# Fitting a nanobody to the ribonuclease P protein

The most distinctive residue of this site is a phenylalanine next to the end of the target chain, where it meets both the loops and the framework of the starting nanobody. The target is the ribonuclease P protein component from Pseudomonadota. Every structure and binding effect described here is a computational prediction, not a measurement.

Target sequence: MAPARHGLSKSLRLLAPRDFAAVMKHGLRSRDEYFSIAARPNGLGHARLGLAISRRAAAAAVTRNRLKRQVRESFRHMRNGLASVDLVVMAQPAAAHAPGEQLRASLNRHWERITKQCRESSFH

Starting nanobody: QVQLQESGGGLVQAGGSLRLSCTVSGRISGFSTLGWFRQAAGKGREFVAAMELWNGNTYHTDSVKGRFTISKDSAKNTMYLQMNSLKPEDTAVYYCAHRRNGPISINGGNYDNWGQGTQVTVSS

A model of the two together, with the target as the first chain:
């Protein structure tokens, strides 16, 4: 019996190493005190999420799992505004000790910046 | 919505140069890709080159690599294809194409908007 998977459905996860690397190499970056997010359009009609929460950002596994849950929940609520974008979320060390409210506010600011990039604008 | 207008085609001797222009009107996203395709008489439309607007990444098909250069002028809402060392095999109708919120694709079916095309004829 395979262990149950947590969080997002498989279609909303950035699983292929090649796709992950493309976001890291060619993505537009959004960074603040708590998170760094790379974003790249995918042409799929829906957003996909990858997580890169290292031991350097949070040494304890329980802390990393808490951060992953916060990111997945925030993404689930905002994904309709993020259409057709692959995302990789990296945590900064300051995120390890931040209250959940501050983490959610940080993620929402990132989503807003990325959503603006997806909106129609002239050639700029 | 998004409209594309090519210009700059014409008749040129083999070894010569032309610069094609694609003027974009309407709203495109910050995550758009613009590309050039061509169609020779009696053949299918084939990929030539494209540019991802958010990072400036470009890709050229092997047969034009080193001879053709894609570029843009954001102030003029215009993409260019500089074609040097032209060969009779480059004779085709050249099309500008736009992909909203997607990376470069060599598959024309992934592009959302197309120009009407401009004829390039290379005499031997």

Numbering runs sequentially along each chain, without an antibody scheme. At the start, target F123 sits against binder V24, I28, L34, L53, K72 and N77. Binder F31, in CDR1, covers a largely nonpolar target patch of L28, A39, P41, V85, Q117 and C118. In CDR2, E52 forms a salt bridge with target R40, while W54 and N55 hydrogen-bond to the backbone of target H26.

Each trial applies several swaps to the incumbent, the best design so far. All swaps are in the binder.

## Trial 1: G30T, L34M, R99T

Making G30T, L34M and R99T in the binder greatly weakens predicted binding. In the incumbent, the G30 backbone hydrogen-bonds to target Q117, L34 rests on target F123, and R99 grazes target G43. The variant cannot be placed reliably. A branched threonine may restrict a loop that glycine leaves flexible, but any of the swaps could be responsible.

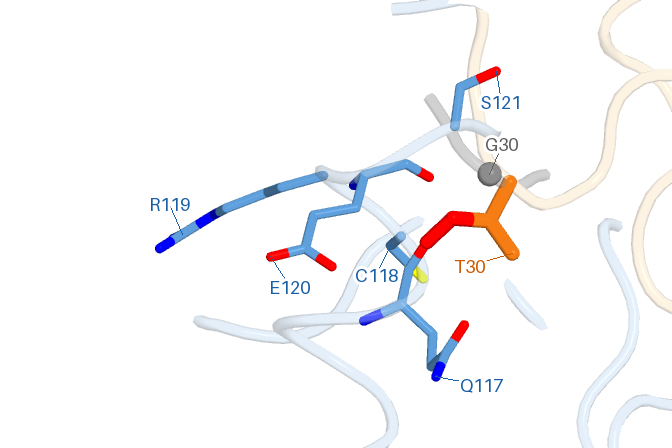
G30T beside target Q117 through S121, with the old side chain gray, the new one orange and target residues blue. Each close-up shows one of several predicted models, with close polar atoms joined by dashes; the text counts only contacts that most of the models share.

## Trial 2: F31D, Y59F

If the binder takes on F31D and Y59F, its engagement with the target is predicted to improve, and this becomes the incumbent. D31 gives up much of the phenylalanine's patch but keeps target P41 and C118, adding a backbone hydrogen bond to the latter. Binder G30 switches its backbone partner from target Q117 to C118, and binder N77 gains a bond to the target H124 backbone. Position 59 has no lasting contact either way, so a reseated CDR1 is the likelier explanation, though neither swap is tested alone.

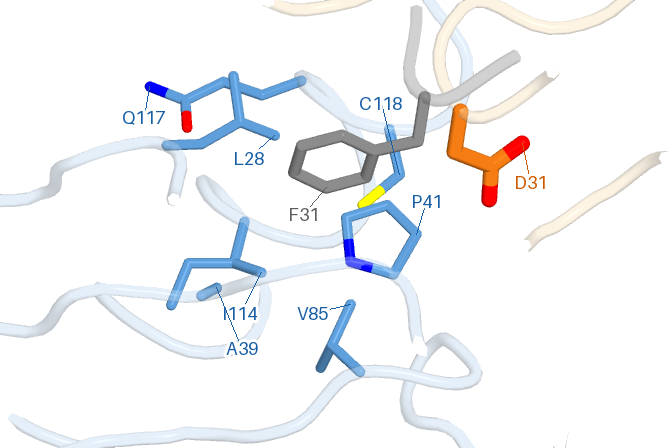
F31D among target L28, A39, P41, V85 and C118.

## Trial 3: D31F, N101E

The modeled complex suggests that D31F with N101E loosens binding sharply, so the incumbent stays. Both original residues make backbone hydrogen bonds, D31 to target C118 and N101 to target G43, and the variant has no dependable pose. Phenylalanine fits in the starting design, so its return alone may not explain so large a loss.

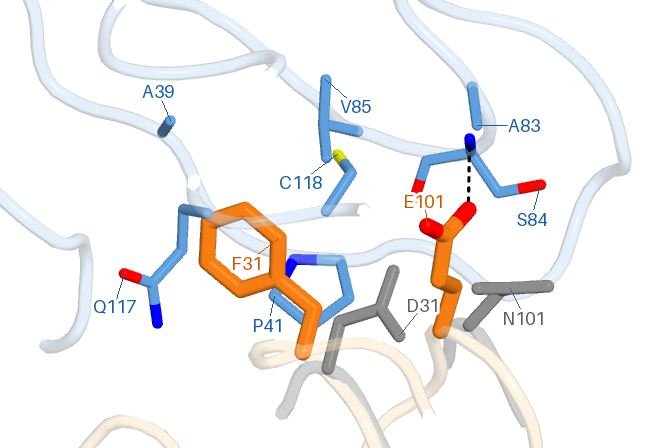
D31F and N101E with target P41, S84, V85 and C118.

## Trial 4: S29Y, D31N, E52D

The model suggests that S29Y, D31N and E52D leave affinity far lower than before. No clear binding mode emerges. Aspartate keeps the charge of E52 but is a methylene shorter and may struggle to reach target R40. Tyrosine also adds bulk where S29 only skims target C118 through S121, and asparagine removes the charge beside target P41.

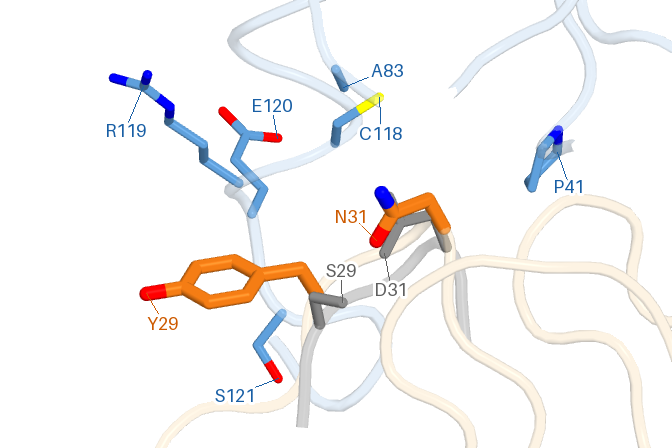
D31N and S29Y near target P41 and C118 through S121.

## Trial 5: G30S, I104Y, I106S

Upon G30S, I104Y and I106S, the complex is predicted to form much more readily, and all three carry forward. S30 keeps the glycine's backbone bonds with target C118 and E120, and its hydroxyl adds bonds to the backbone of target Q117 and C118. Nearby, binder R27 now bonds to the target R119 backbone, and binder I28 pairs with target S122.

Y104 only brushes target R40, and position 106 stays off the interface. The contacts point toward serine, a small donor suited to exposed backbone, without isolating its effect.

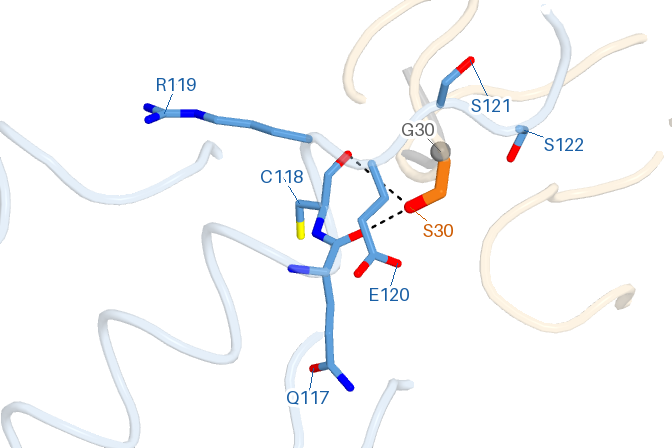
G30S alongside target Q117 through S122.

## Trial 6: N57A, R100K

With N57A and R100K, the binder is expected to hold the target less avidly, and the pair is dropped. N57 lies against target H26 and hydrogen-bonds to it, whereas alanine hardly reaches it. Neither arginine nor lysine at 100 makes a stable target contact here. The lost bond is the visible change, but it need not be the cause.

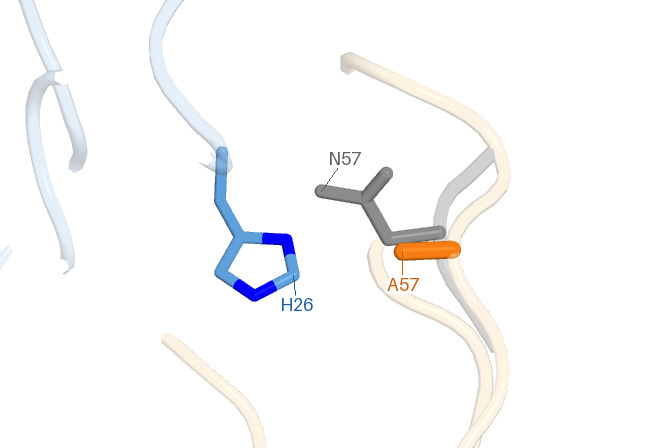
N57A next to target H26.

## Trial 7: D31F, N57S, N101Y

Putting D31F, N57S and N101Y into the binder weakens predicted binding. Locally, things look reasonable: F31 covers the nonpolar patch again, S57 keeps a hydrogen bond to target H26, and Y101 retains the backbone bond with target G43 while reaching target C118. However, binder R27 slips from target R119 to E120, and binder I28 from target S122 to S121. That shift may cost more than the added packing returns.

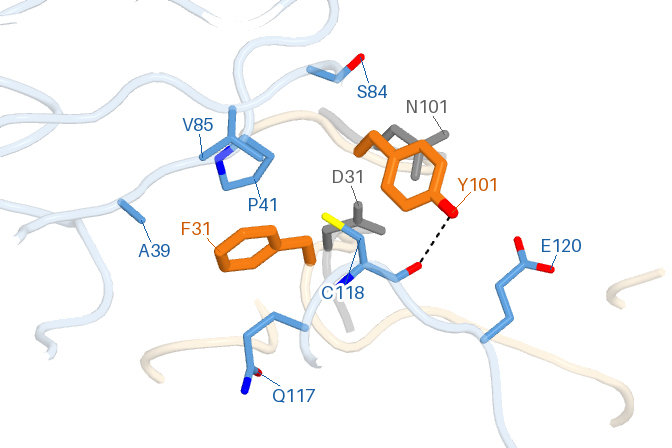
D31F and N101Y with target P41, V85, C118 and E120.

## Trial 8: T33S, L34I, N57A

If the binder takes on T33S, L34I and N57A, its predicted engagement is enhanced, making this the incumbent. Position 33 stays off the target. I34 loses the leucine's contact with target F123, but binder I28 and M79 now meet that ring, so repacking around it may explain the gain. A57 again gives up the bond to target H26, which is evidently dispensable in this combination.

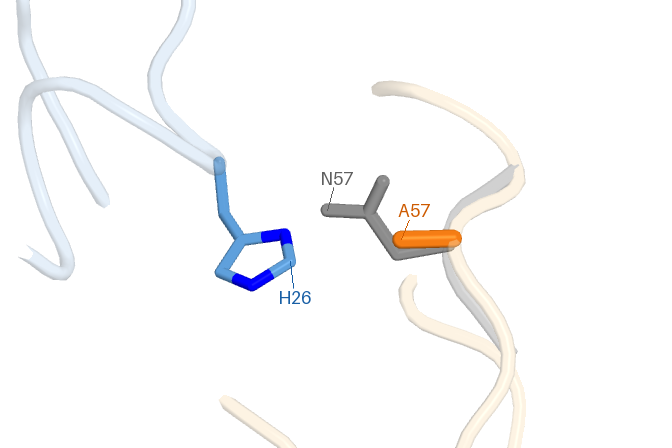
N57A and the neighboring target H26.

## Trial 9: R27E, S29N, E52D

The modeled complex suggests that R27E, S29N and E52D make binding much looser than the incumbent's. There, R27 bonds to the backbone of target R119, S29 lies against that residue, and E52 pairs with target R40. The variant's placement is uncertain. Glutamate at 27 may be repelled by target E120, and the acid at 52 is again shortened.

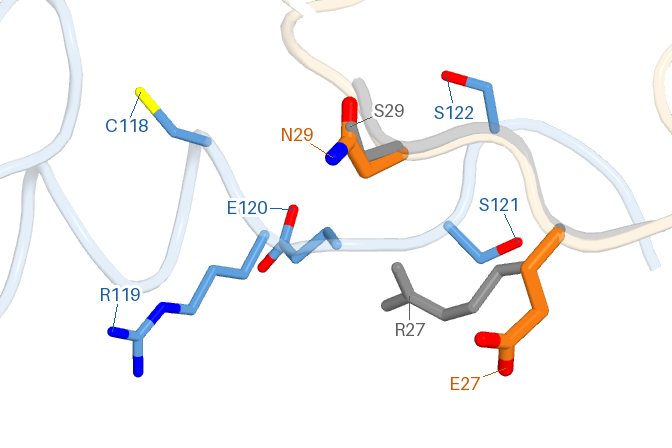
S29N and R27E, overlaid on the earlier design's pose, beside target C118 through S122.

## Trial 10: N55T, N101Y, G102M

The model puts affinity far lower after N55T, N101Y and G102M. T55 loses the asparagine's hydrogen bond to the target H26 backbone. Y101 keeps its backbone bond with target G43, while M102 settles against target N42 and G43, and binder P103 moves from target N42 to P41. The missing bond and the rearranged CDR3 are both plausible costs.

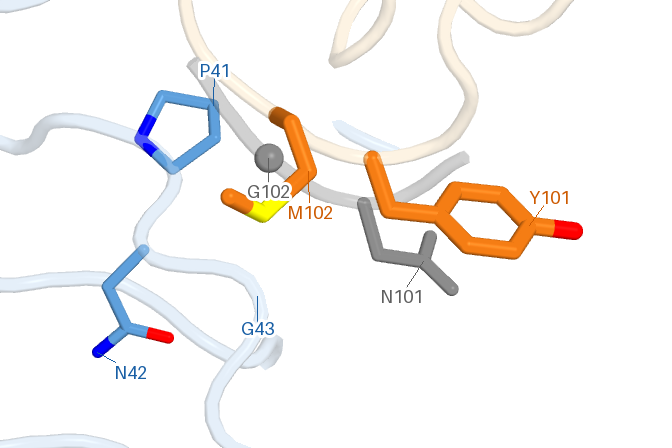
N101Y and G102M at target P41, N42 and G43.

## Trial 11: I28Y, N55H, P103V

Upon I28Y, N55H and P103V, the complex is computed to form far less readily, with no trustworthy pose. In the incumbent, I28 contacts target S122 and F123, N55 bonds to the target H26 backbone, and P103 rests on target R40 and N42. Larger rings may fit poorly at 28 and 55, and valine lacks proline's backbone constraint.

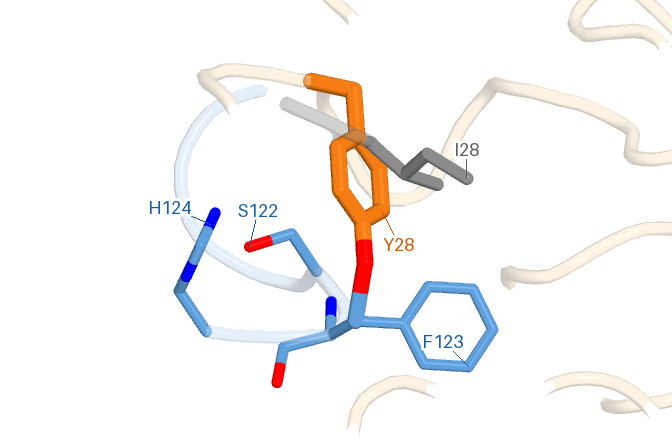
I28Y beside target S122, F123 and H124.

## Trial 12: R27Y, E52D, W54M

With R27Y, E52D and W54M, the binder is predicted to bind far less avidly. Only the old contacts offer clues, since the new pose is unresolved. W54 both donates a hydrogen bond to the target H26 backbone and covers target L28 and P41, and methionine has no equivalent donor. The other swaps put the links to target R119 and R40 at risk.

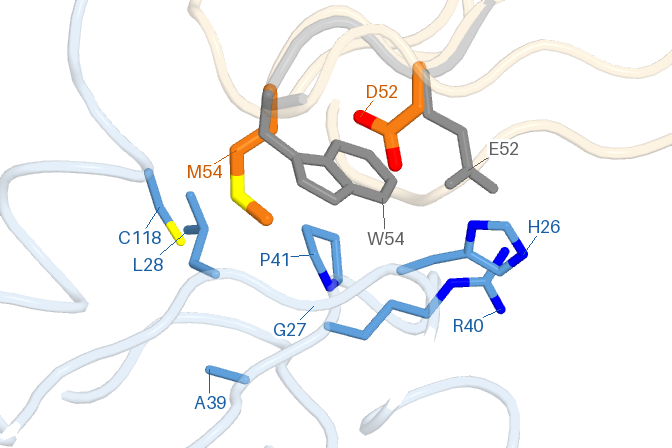
W54M and E52D, placed on the earlier design's pose, with target H26, L28, R40 and P41.

## Trial 13: E52Y, A57L, P103L

Introducing E52Y, A57L and P103L greatly weakens computed binding and leaves no convincing pose. Binder E52 and P103 both engage target R40, one by charge and the other by packing, so these swaps may undermine that contact twice over. Leucine at 57 also adds bulk near target H26.

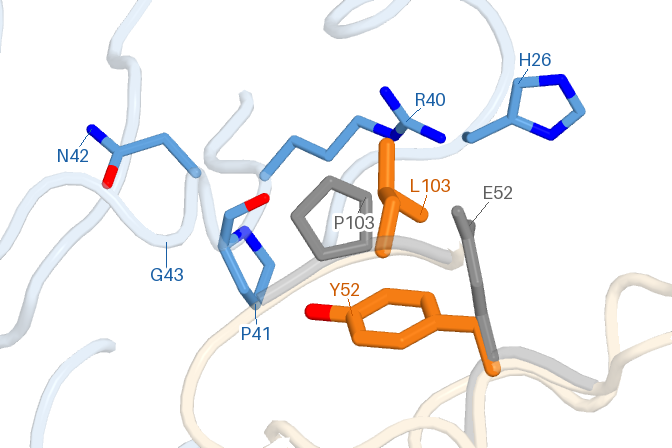
P103L and E52Y, superimposed on the earlier design's pose, near target H26 and R40 through G43.

## Trial 14: S29P, D31P, N101T

If the binder takes on S29P, D31P and N101T, its engagement is expected to be severely impaired. The original residues meet target R119, C118 and G43, respectively, and the variant finds no reliable seat. Proline lacks an amide hydrogen and restricts backbone angles, which probably suits a loop that binds through its main chain poorly.

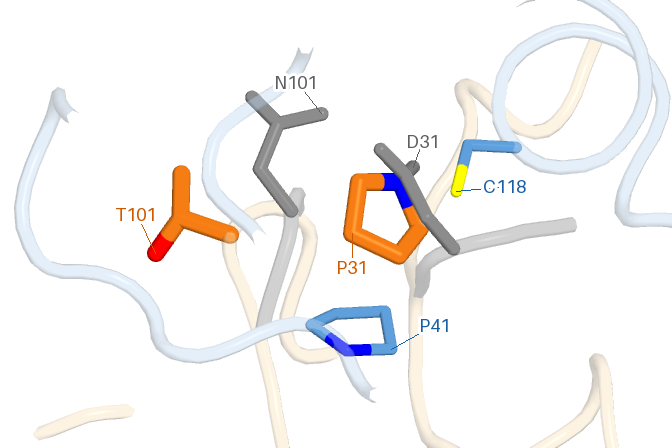
D31P and N101T with target P41 and C118.

## Trial 15: I28L, A57L, N101D

Modeling suggests that I28L, A57L and N101D loosen binding drastically, and the new contacts cannot be read with confidence. Leucine changes the shape that I28 presents to target F123, position 57 grows beside target H26, and aspartate brings a charge to where N101 bonds with target G43. The old contacts do not reveal which matters most.

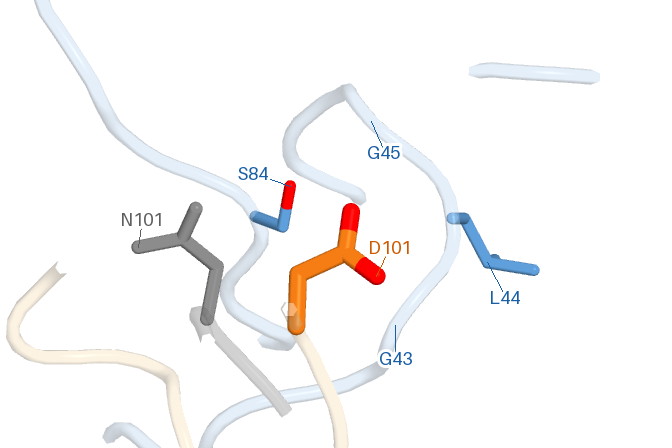
N101D near target G43, L44, G45 and S84.

## Trial 16: S30R, N101T

The model suggests that S30R and N101T leave affinity lower than before. R30 gains a salt bridge with target E120 but loses the serine hydroxyl's bonds to the backbone of target Q117 and C118. T101 merely grazes target G43, without the former backbone bond. The new charge pair apparently fails to repay those losses.

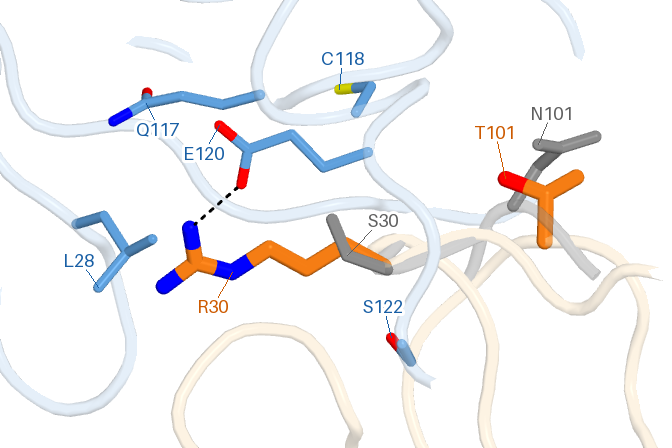
S30R and N101T with target Q117, C118, E120 and S122.

## Trial 17: F59L, P103V

Upon F59L and P103V, the complex is predicted to form much less readily, and its geometry is unclear. In this incumbent F59 lies against target H26, so leucine removes an aromatic partner for that ring. Valine may also reshape the turn that holds P103 against target R40 and N42.

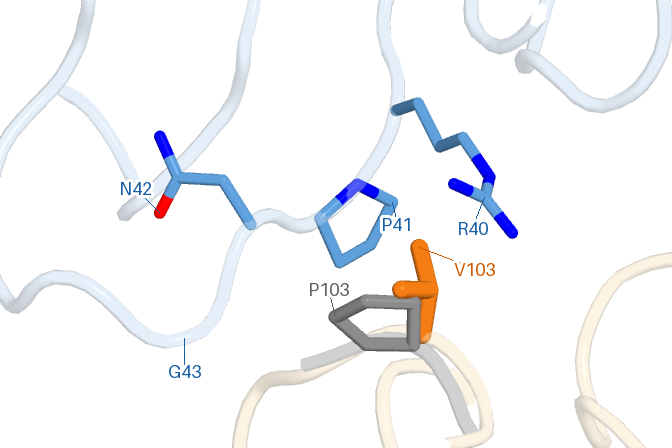
P103V, mapped onto the earlier design's pose, beside target R40 through G43.

## Trial 18: D31F, R100K, Y104I

With D31F, R100K and Y104I, the binder is expected to bind much less avidly. F31 regains the nonpolar patch and K100 forms a salt bridge with target E120, while I104 loses a faint touch on target R40. As in trial 7, binder I28 shifts from target S122 to S121, and binder R27 and S29 lose their contacts with target R119. This displacement may contribute, although the contacts do not explain the size of the loss.

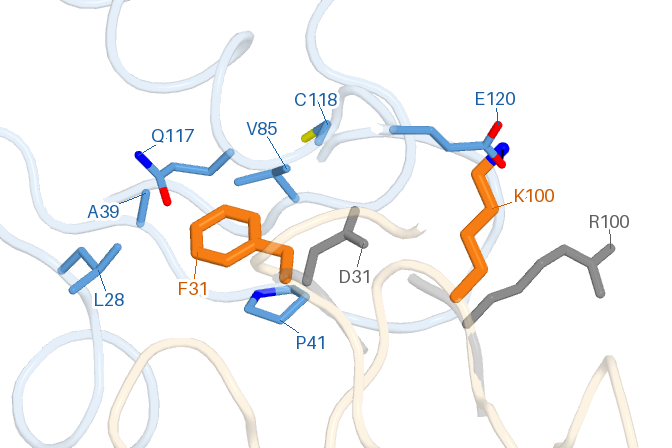
D31F and R100K among target L28, P41, V85, C118 and E120.

## The resulting design

The best design is the one from trial 8, predicted to bind far better than the start and modeled with a confident interface. It carries F31D and Y59F from trial 2, G30S, I104Y and I106S from trial 5, and T33S, L34I and N57A from trial 8.

Final nanobody: QVQLQESGGGLVQAGGSLRLSCTVSGRISSDSSIGWFRQAAGKGREFVAAMELWNGATFHTDSVKGRFTISKDSAKNTMYLQMNSLKPEDTAVYYCAHRRNGPYSSNGGNYDNWGQGTQVTVSS

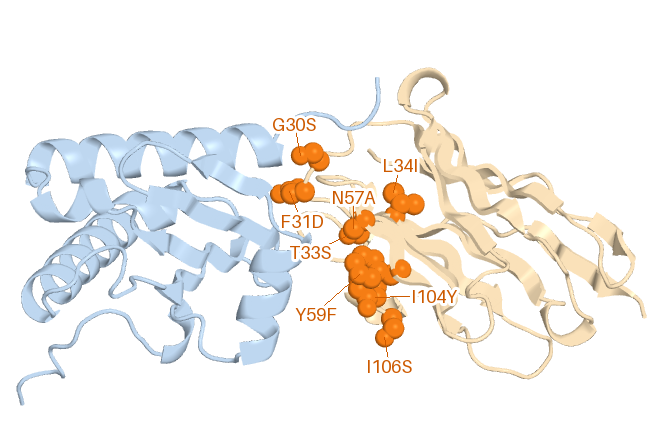
The whole final complex, with the target pale blue, the binder pale orange and side chains that differ from the start as orange spheres.

## What this target wants from a binder

The predictions favor a CDR1 that follows the target backbone from Q117 to S122. That means binder R27 as a hydrogen-bond donor, I28 for backbone pairing and packing, small serines at 29 and 30, and aspartate at 31. Target F123 is best housed in the largely nonpolar surroundings of binder V24, I28 and M79, flanked by K72 and N77.

Across the rest of the site, the favored binder keeps the long acid E52 for target R40, aromatic W54 and polar N55 for the target H26 backbone, and F59 against that histidine. In CDR3, it keeps N101 opposite target G43 and the rigid P103 against target R40 and N42.

The predictions disfavor combinations that shorten or remove the acid at 52, replace N101 or P103, or put prolines or bulky rings into CDR1. Because the swaps come in groups, each single-position preference is an inference. Still, extra packing or a new salt bridge repeatedly fails to improve predicted binding when existing hydrogen bonds to the target backbone are lost.